Client: How does a nanobody grip a site where acidic and basic side chains mingle with nonpolar ones? My target is nicotinamide-nucleotide amidohydrolase PncC from Alphaproteobacteria.

Target: MSRNRTIADLVDQLGEARCSDGPSLAVVESCTGGMFCSSLVANPDVSGALERGFVVYSNEAKCDLLGLDRAEVEACEGVSPELADKMAQAGLDRSRADISISITGFAGPQENDEEVGLVHIALAKRETAGERQTCHFGDIGRRAVCEESVAAALKLLLANIRRD

Starting nanobody, numbered sequentially: EVQLVESGGRLVRTGGSLRLSCAASGLTGEIWIASWFRQAPGKEREVVAKILIDDGSTWHADFVKGRFTISRDNAKNTVYLQMNSLKPEDTAVYYCARLARDGRDVTEHWGQGTQVTVSS

Predicted starting complex, target first:
Amino acid sequence: MSRNRTIADLVDQLGEARCSDGPSLAVVESCTGGMFCSSLVANPDVSGALERGFVVYSNEAKCDLLGLDRAEVEACEGVSPELADKMAQAGLDRSRADISISITGFAGPQENDEEVGLVHIALAKRETAGERQTCHFGDIGRRAVCEESVAAALKLLLANIRRD
Amino acid sequence: EVQLVESGGRLVRTGGSLRLSCAASGLTGEIWIASWFRQAPGKEREVVAKILIDDGSTWHADFVKGRFTISRDNAKNTVYLQMNSLKPEDTAVYYCARLARDGRDVTEHWGQGTQVTVSS
């Protein structure tokens, strides 16, 4: 409940930051499975900013929908800061959006030696360098990792919407 | 290493005022967004206010609008929370958080918290 209120508050801030005249968004989600897109469309002041979304949960989806290189995706099991960058760029390239944001990571439970709670977020723009963020949420449960990931991505997006 | 140190929390009466400070040190990157969060005993942490360091744009949660004001002094690398018309439900540990950039990499830093107690 508290994380859902934090997410709703962040989306409200996007609405207040002039999203009707602000940049349009593409969203590329892996581990969050559409939760980011859902948070945007739940707010009528923000929903119009969402140009399109990609849910690329499997490695095959990353290749098929985004055109990412299979060997590269498989080498990192779909999770790396570099792949997050490429996911965001592919979302930008395959849309009409001004900004693209990507989320990929390990939400748990742990099955091998992966770091549960490791999540990479990347933001791509057409004319300037993008940004990325590596998060270490820990093994706090799958839903909590996904919710923290959505909140972190909203914070990164909000920072980039308010810049001239 | 970036460190955030909150100060200014103390015991005050209902209707009183406080100003919290969050000083940053050890910056190797550019501070971008600063936020205040609070956590009352037995409750989840909640966002109180945010400020973009570049242009000074602010946001305040509805439960503090008109009573709390976030502000900054970029020369001192310090962010403030002016708290007026305090109520017992404002009793909490208040935390400062900042997003910082180092090249393309963004990190989030947290302070240790400062206790605010509002008595009737």

Consultant: It must cover nonpolar surface without burying unpaired charges. All structures and outcomes here are computed, not measured, so real binding may differ.

Client: What's your verdict on the nanobody replacements I33→M and S35→D: help, hindrance or neither?

Consultant: A predicted help, making this variant the current lead. Neither original CDR1 residue holds a steady contact. M33 now rests against target A159, D35 grazes target K155, and binder V47 gains target T6. Flexible methionine may reach the helix more easily, but the credit can't be divided.

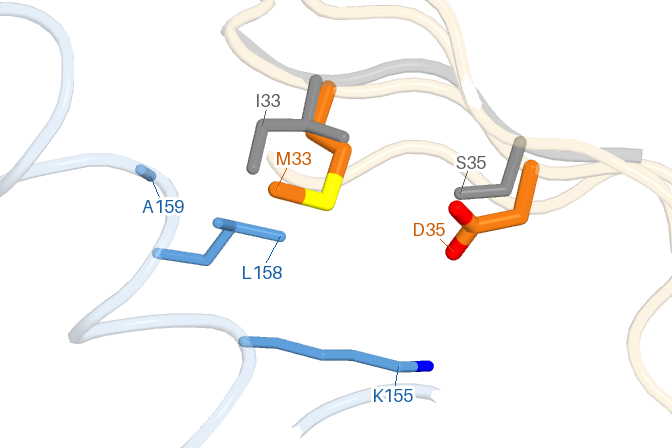
I33→M and S35→D near target K155, L158 and A159, with old side chains gray, new ones orange and target residues blue. The close-ups each come from a single predicted structure, whose polar contacts are dashed; a bond that most other predictions lack is treated as absent in the text.

Client: True or false: L99→H in CDR3 would outperform the current lead.

Consultant: False, it's predicted to underperform. Leucine brushes target Q133, K155 and A159; histidine settles against K155 alone, and binder W32 loses target E131. A polar ring may suit this spot less well.

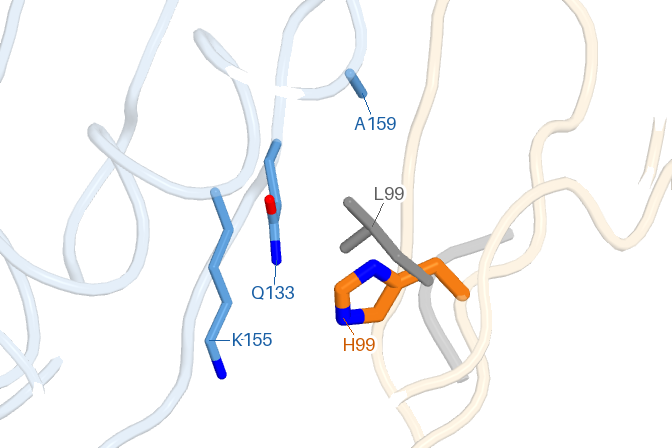
L99→H near target Q133, K155 and A159.

Client: Assess whether R104→Y in CDR3 damages binding.

Consultant: It does; predicted binding suffers badly. Arginine forms a salt bridge with target D85, hydrogen-bonds to target G130's backbone and pairs backbones with target R132, despite their like charges. The variant can't be placed reliably, perhaps because tyrosine cannot supply that salt bridge.

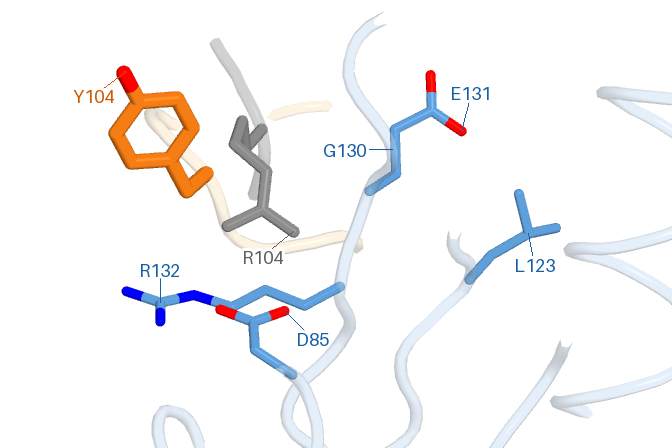
R104→Y overlaid on the current lead's pose, near target D85, G130 and R132.

Client: Assume D35→G and R104→E are introduced. Is binding predicted to drop?

Consultant: Yes, steeply, with no dependable binding arrangement. Glutamate would put a negative charge where arginine pairs with target D85, suggesting repulsion. Removing the aspartate beside target K155 may also contribute.

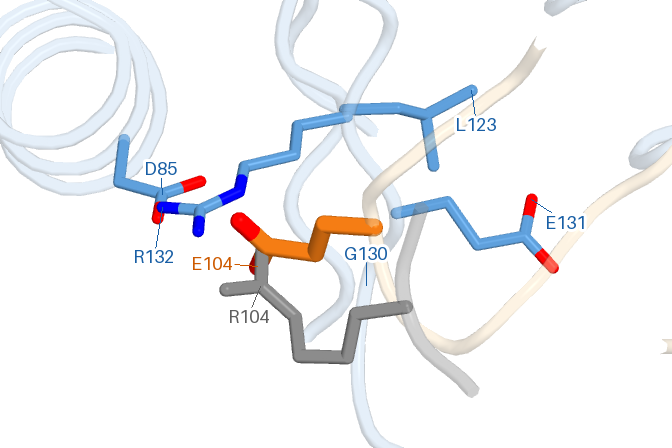
R104→E overlaid on the current lead's pose, near target D85, E131 and R132.

Client: I only have budget for improvements. Does W59→T in CDR2 qualify?

Consultant: It doesn't; predicted binding goes down. Tryptophan lies across target D9 and Q13, while threonine reaches only Q13. The broad ring probably covers this helix better.

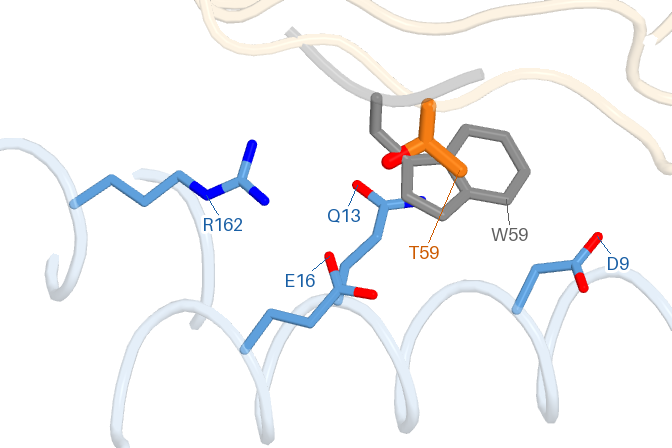
W59→T near target D9, Q13 and E16.

Client: Claim: W32→L in CDR1 and the current lead bind about equally. True or false?

Consultant: False; the variant is predicted to bind better and becomes the current lead. Tryptophan touches target E131, A159 and N160, whereas leucine keeps only A159. Binder L52 gains target L158, while binder V47 loses target T6. The smaller side chain may let its neighbors seat better.

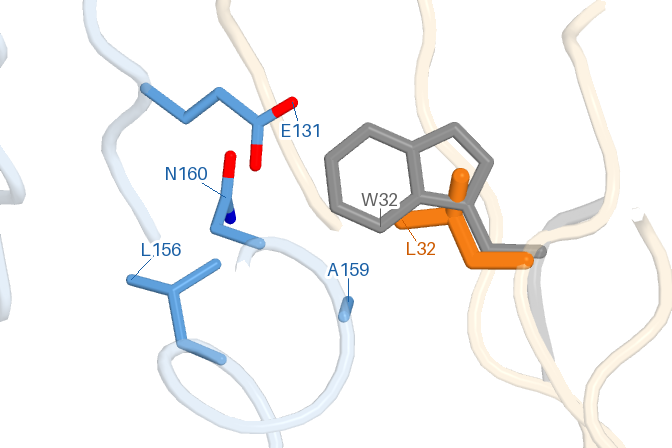
W32→L near target E131, A159 and N160.

Client: Are K50→D in CDR2 and V106→L in CDR3 together a help, a hindrance or neither?

Consultant: A predicted hindrance. Position 50 trades contact with target Q13 and L158 for a salt bridge to target R5, while L106 retains valine's contacts. The nanobody shifts, and its M33 leaves target L158 and A159. The new charge pair may not repay the lost packing, though either replacement could be responsible.

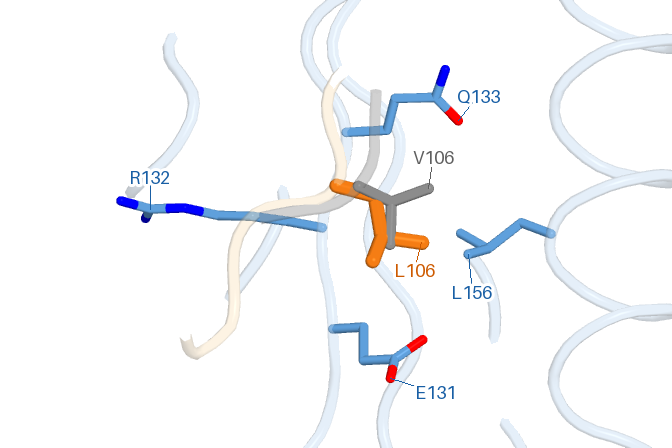
V106→L near target E131, R132, Q133 and L156.

Client: True or false: W59→R with R104→D would beat the current lead.

Consultant: False, it's expected to fall far short, and its placement is uncertain. It removes the ring covering target D9 and Q13 and substitutes an acid for the partner of target D85. Both plausibly hurt.

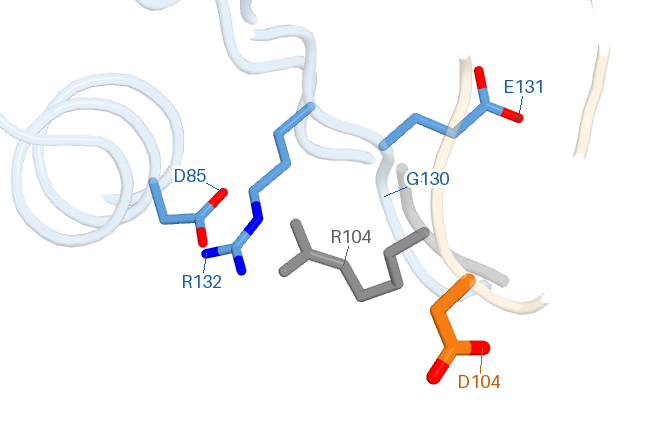
R104→D overlaid on the current lead's pose, near target D85, G130 and R132.

Client: Assess whether L99→F harms binding.

Consultant: It does; modelled binding suffers. Leucine leans on target K155, and phenylalanine adds target Q133 and L156. However, binder M33 and V106 lose their respective contacts with K155 and Q133, and binder K50 approaches the like-charged K155. The ring may crowd its neighbors.

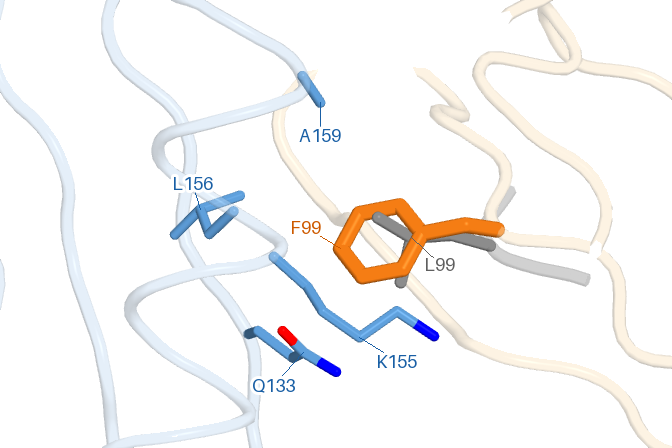
L99→F near target Q133, K155 and L156.

Client: Suppose CDR3 carries R101→Q and V106→S. Is binding predicted to drop?

Consultant: Yes, sharply. Glutamine still touches target E131 but loses the salt bridge. Serine keeps the backbone bond to target R132 and hydrogen-bonds to E131, yet gives up valine's contacts with target Q133 and L156. Binder L99 also loses target K155. The new hydrogen bond apparently can't offset these losses.

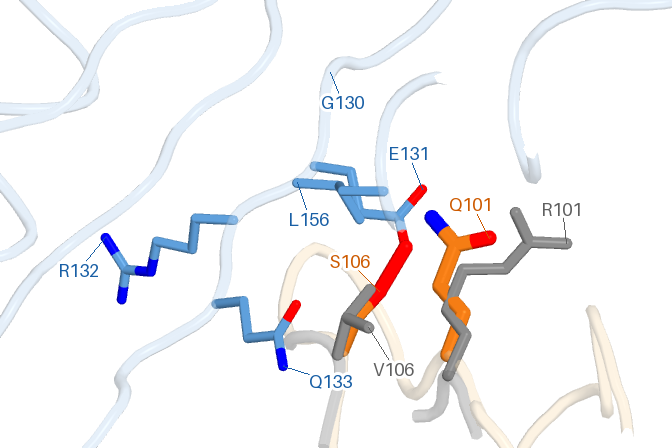
R101→Q and V106→S near target E131, Q133 and L156.

Client: Does D54→S in CDR2 earn a place in my budget?

Consultant: It doesn't; predicted binding is about flat, so D54 stays. Either side chain only skims target R162, which suggests the charge matters little here.

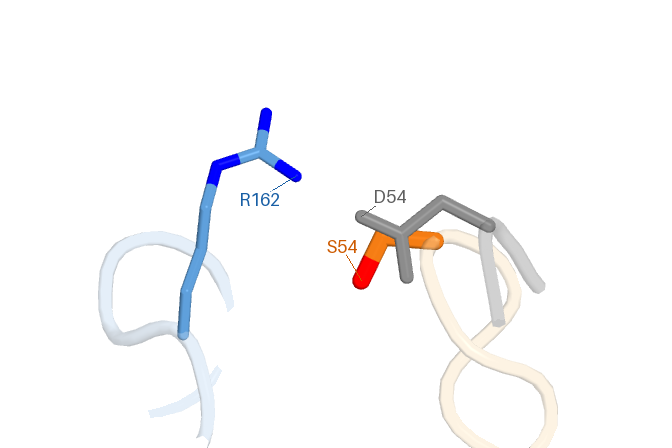
D54→S near target R162.

Client: Claim: a variant with D35→N and K50→T ties with the current lead. True or false?

Consultant: False; it's predicted to bind far better and becomes the current lead. Threonine gives up lysine's contact with target L158 but adds a hydrogen bond to target Q13. N35, like aspartate, just grazes target K155. In the framework, binder E44 releases target S2, while binder R45 gains a backbone hydrogen bond with target T6 and binder E46 a salt bridge with target R5. The neutral pair may seat the nanobody better, but neither replacement is tested alone.

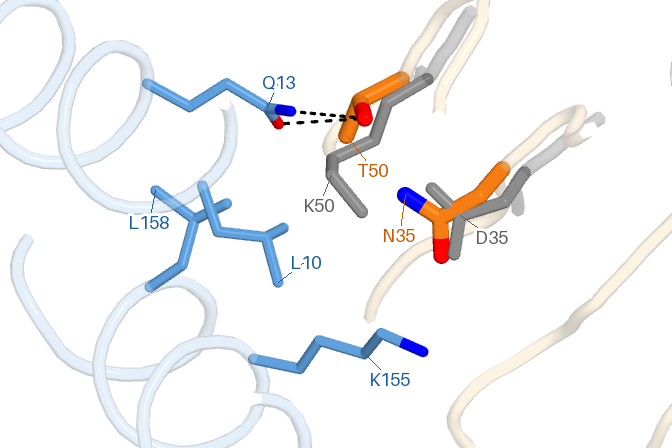
D35→N and K50→T near target Q13, K155 and L158.

Client: Your verdict on S57→I in CDR2 with V106→L?

Consultant: A hindrance, by prediction. Isoleucine reaches target R162, where serine has no steady contact. Leucine, like valine, meets target E131, Q133 and L156 and bonds to target R132's backbone. These contacts don't explain the decline.

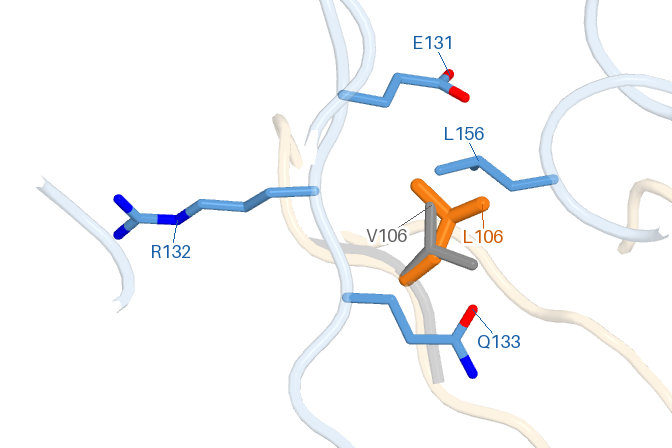
V106→L near target E131, R132, Q133 and L156.

Client: True or false: L32→W would now outperform the current lead.

Consultant: False, it's expected to underperform. Tryptophan regains target E131 and N160, and binder V47 regains target T6, but binder L52 loses target L158. This mirrors the earlier exchange, suggesting that bulk here costs useful packing nearby.

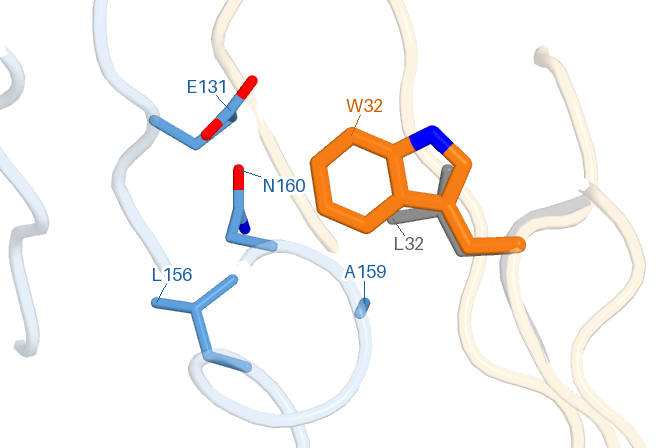
L32→W near target E131, A159 and N160.

Client: Assess whether M33→D with R104→H damages binding.

Consultant: It does; computed binding suffers. Methionine lies against target K155 and L158, whereas aspartate scarcely reaches K155. Histidine keeps the backbone bonds but meets target D85 with a hydrogen bond instead of a salt bridge. That may explain a milder decline than in other position 104 variants, though the replacements' effects can't be separated.

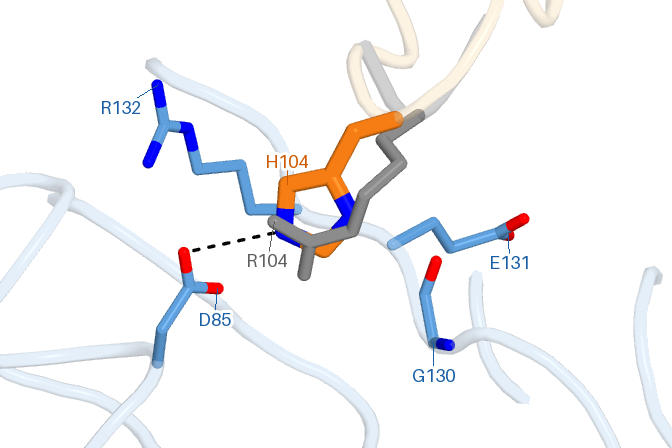
R104→H near target D85, G130, E131 and R132.

Client: Which design comes out best overall?

Consultant: The one carrying W32→L, I33→M, S35→N and K50→T, predicted to bind far better than the start.

Its sequence: EVQLVESGGRLVRTGGSLRLSCAASGLTGEILMANWFRQAPGKEREVVATILIDDGSTWHADFVKGRFTISRDNAKNTVYLQMNSLKPEDTAVYYCARLARDGRDVTEHWGQGTQVTVSS

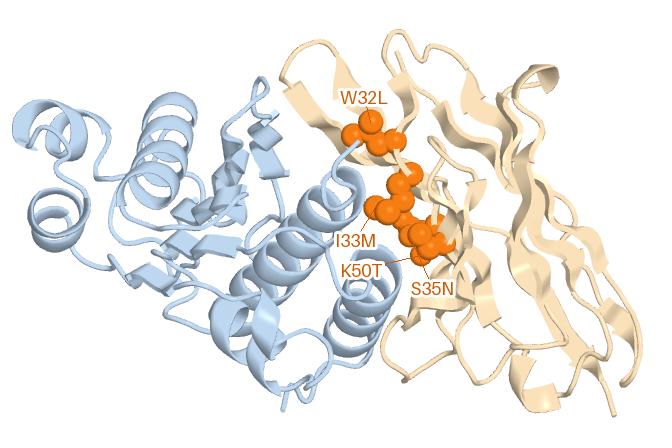
The final complex, with the target pale blue, the binder pale orange and side chains differing from the start as orange spheres.

Client: So what does this target want from a binder?

Consultant: The predictions favor a CDR3 that complements the target's charges: binder R104, R101, D105 and E108 pair with target D85, E131, R132 and K155 respectively. Beside them, they favor modest nonpolar side chains, with binder V106 along the target strand and binder L99 against the helix.

Across the target helices, they favor the binder's broad W59, leucine over tryptophan at 32, and, on evidence from paired replacements, M33 with neutral polar N35 and T50. They argue against rings at 99 and shrinking 59, and disfavor every variant that replaces R104 or V106. Extra contacts alone are a poor guide, especially when neighboring residues lose theirs.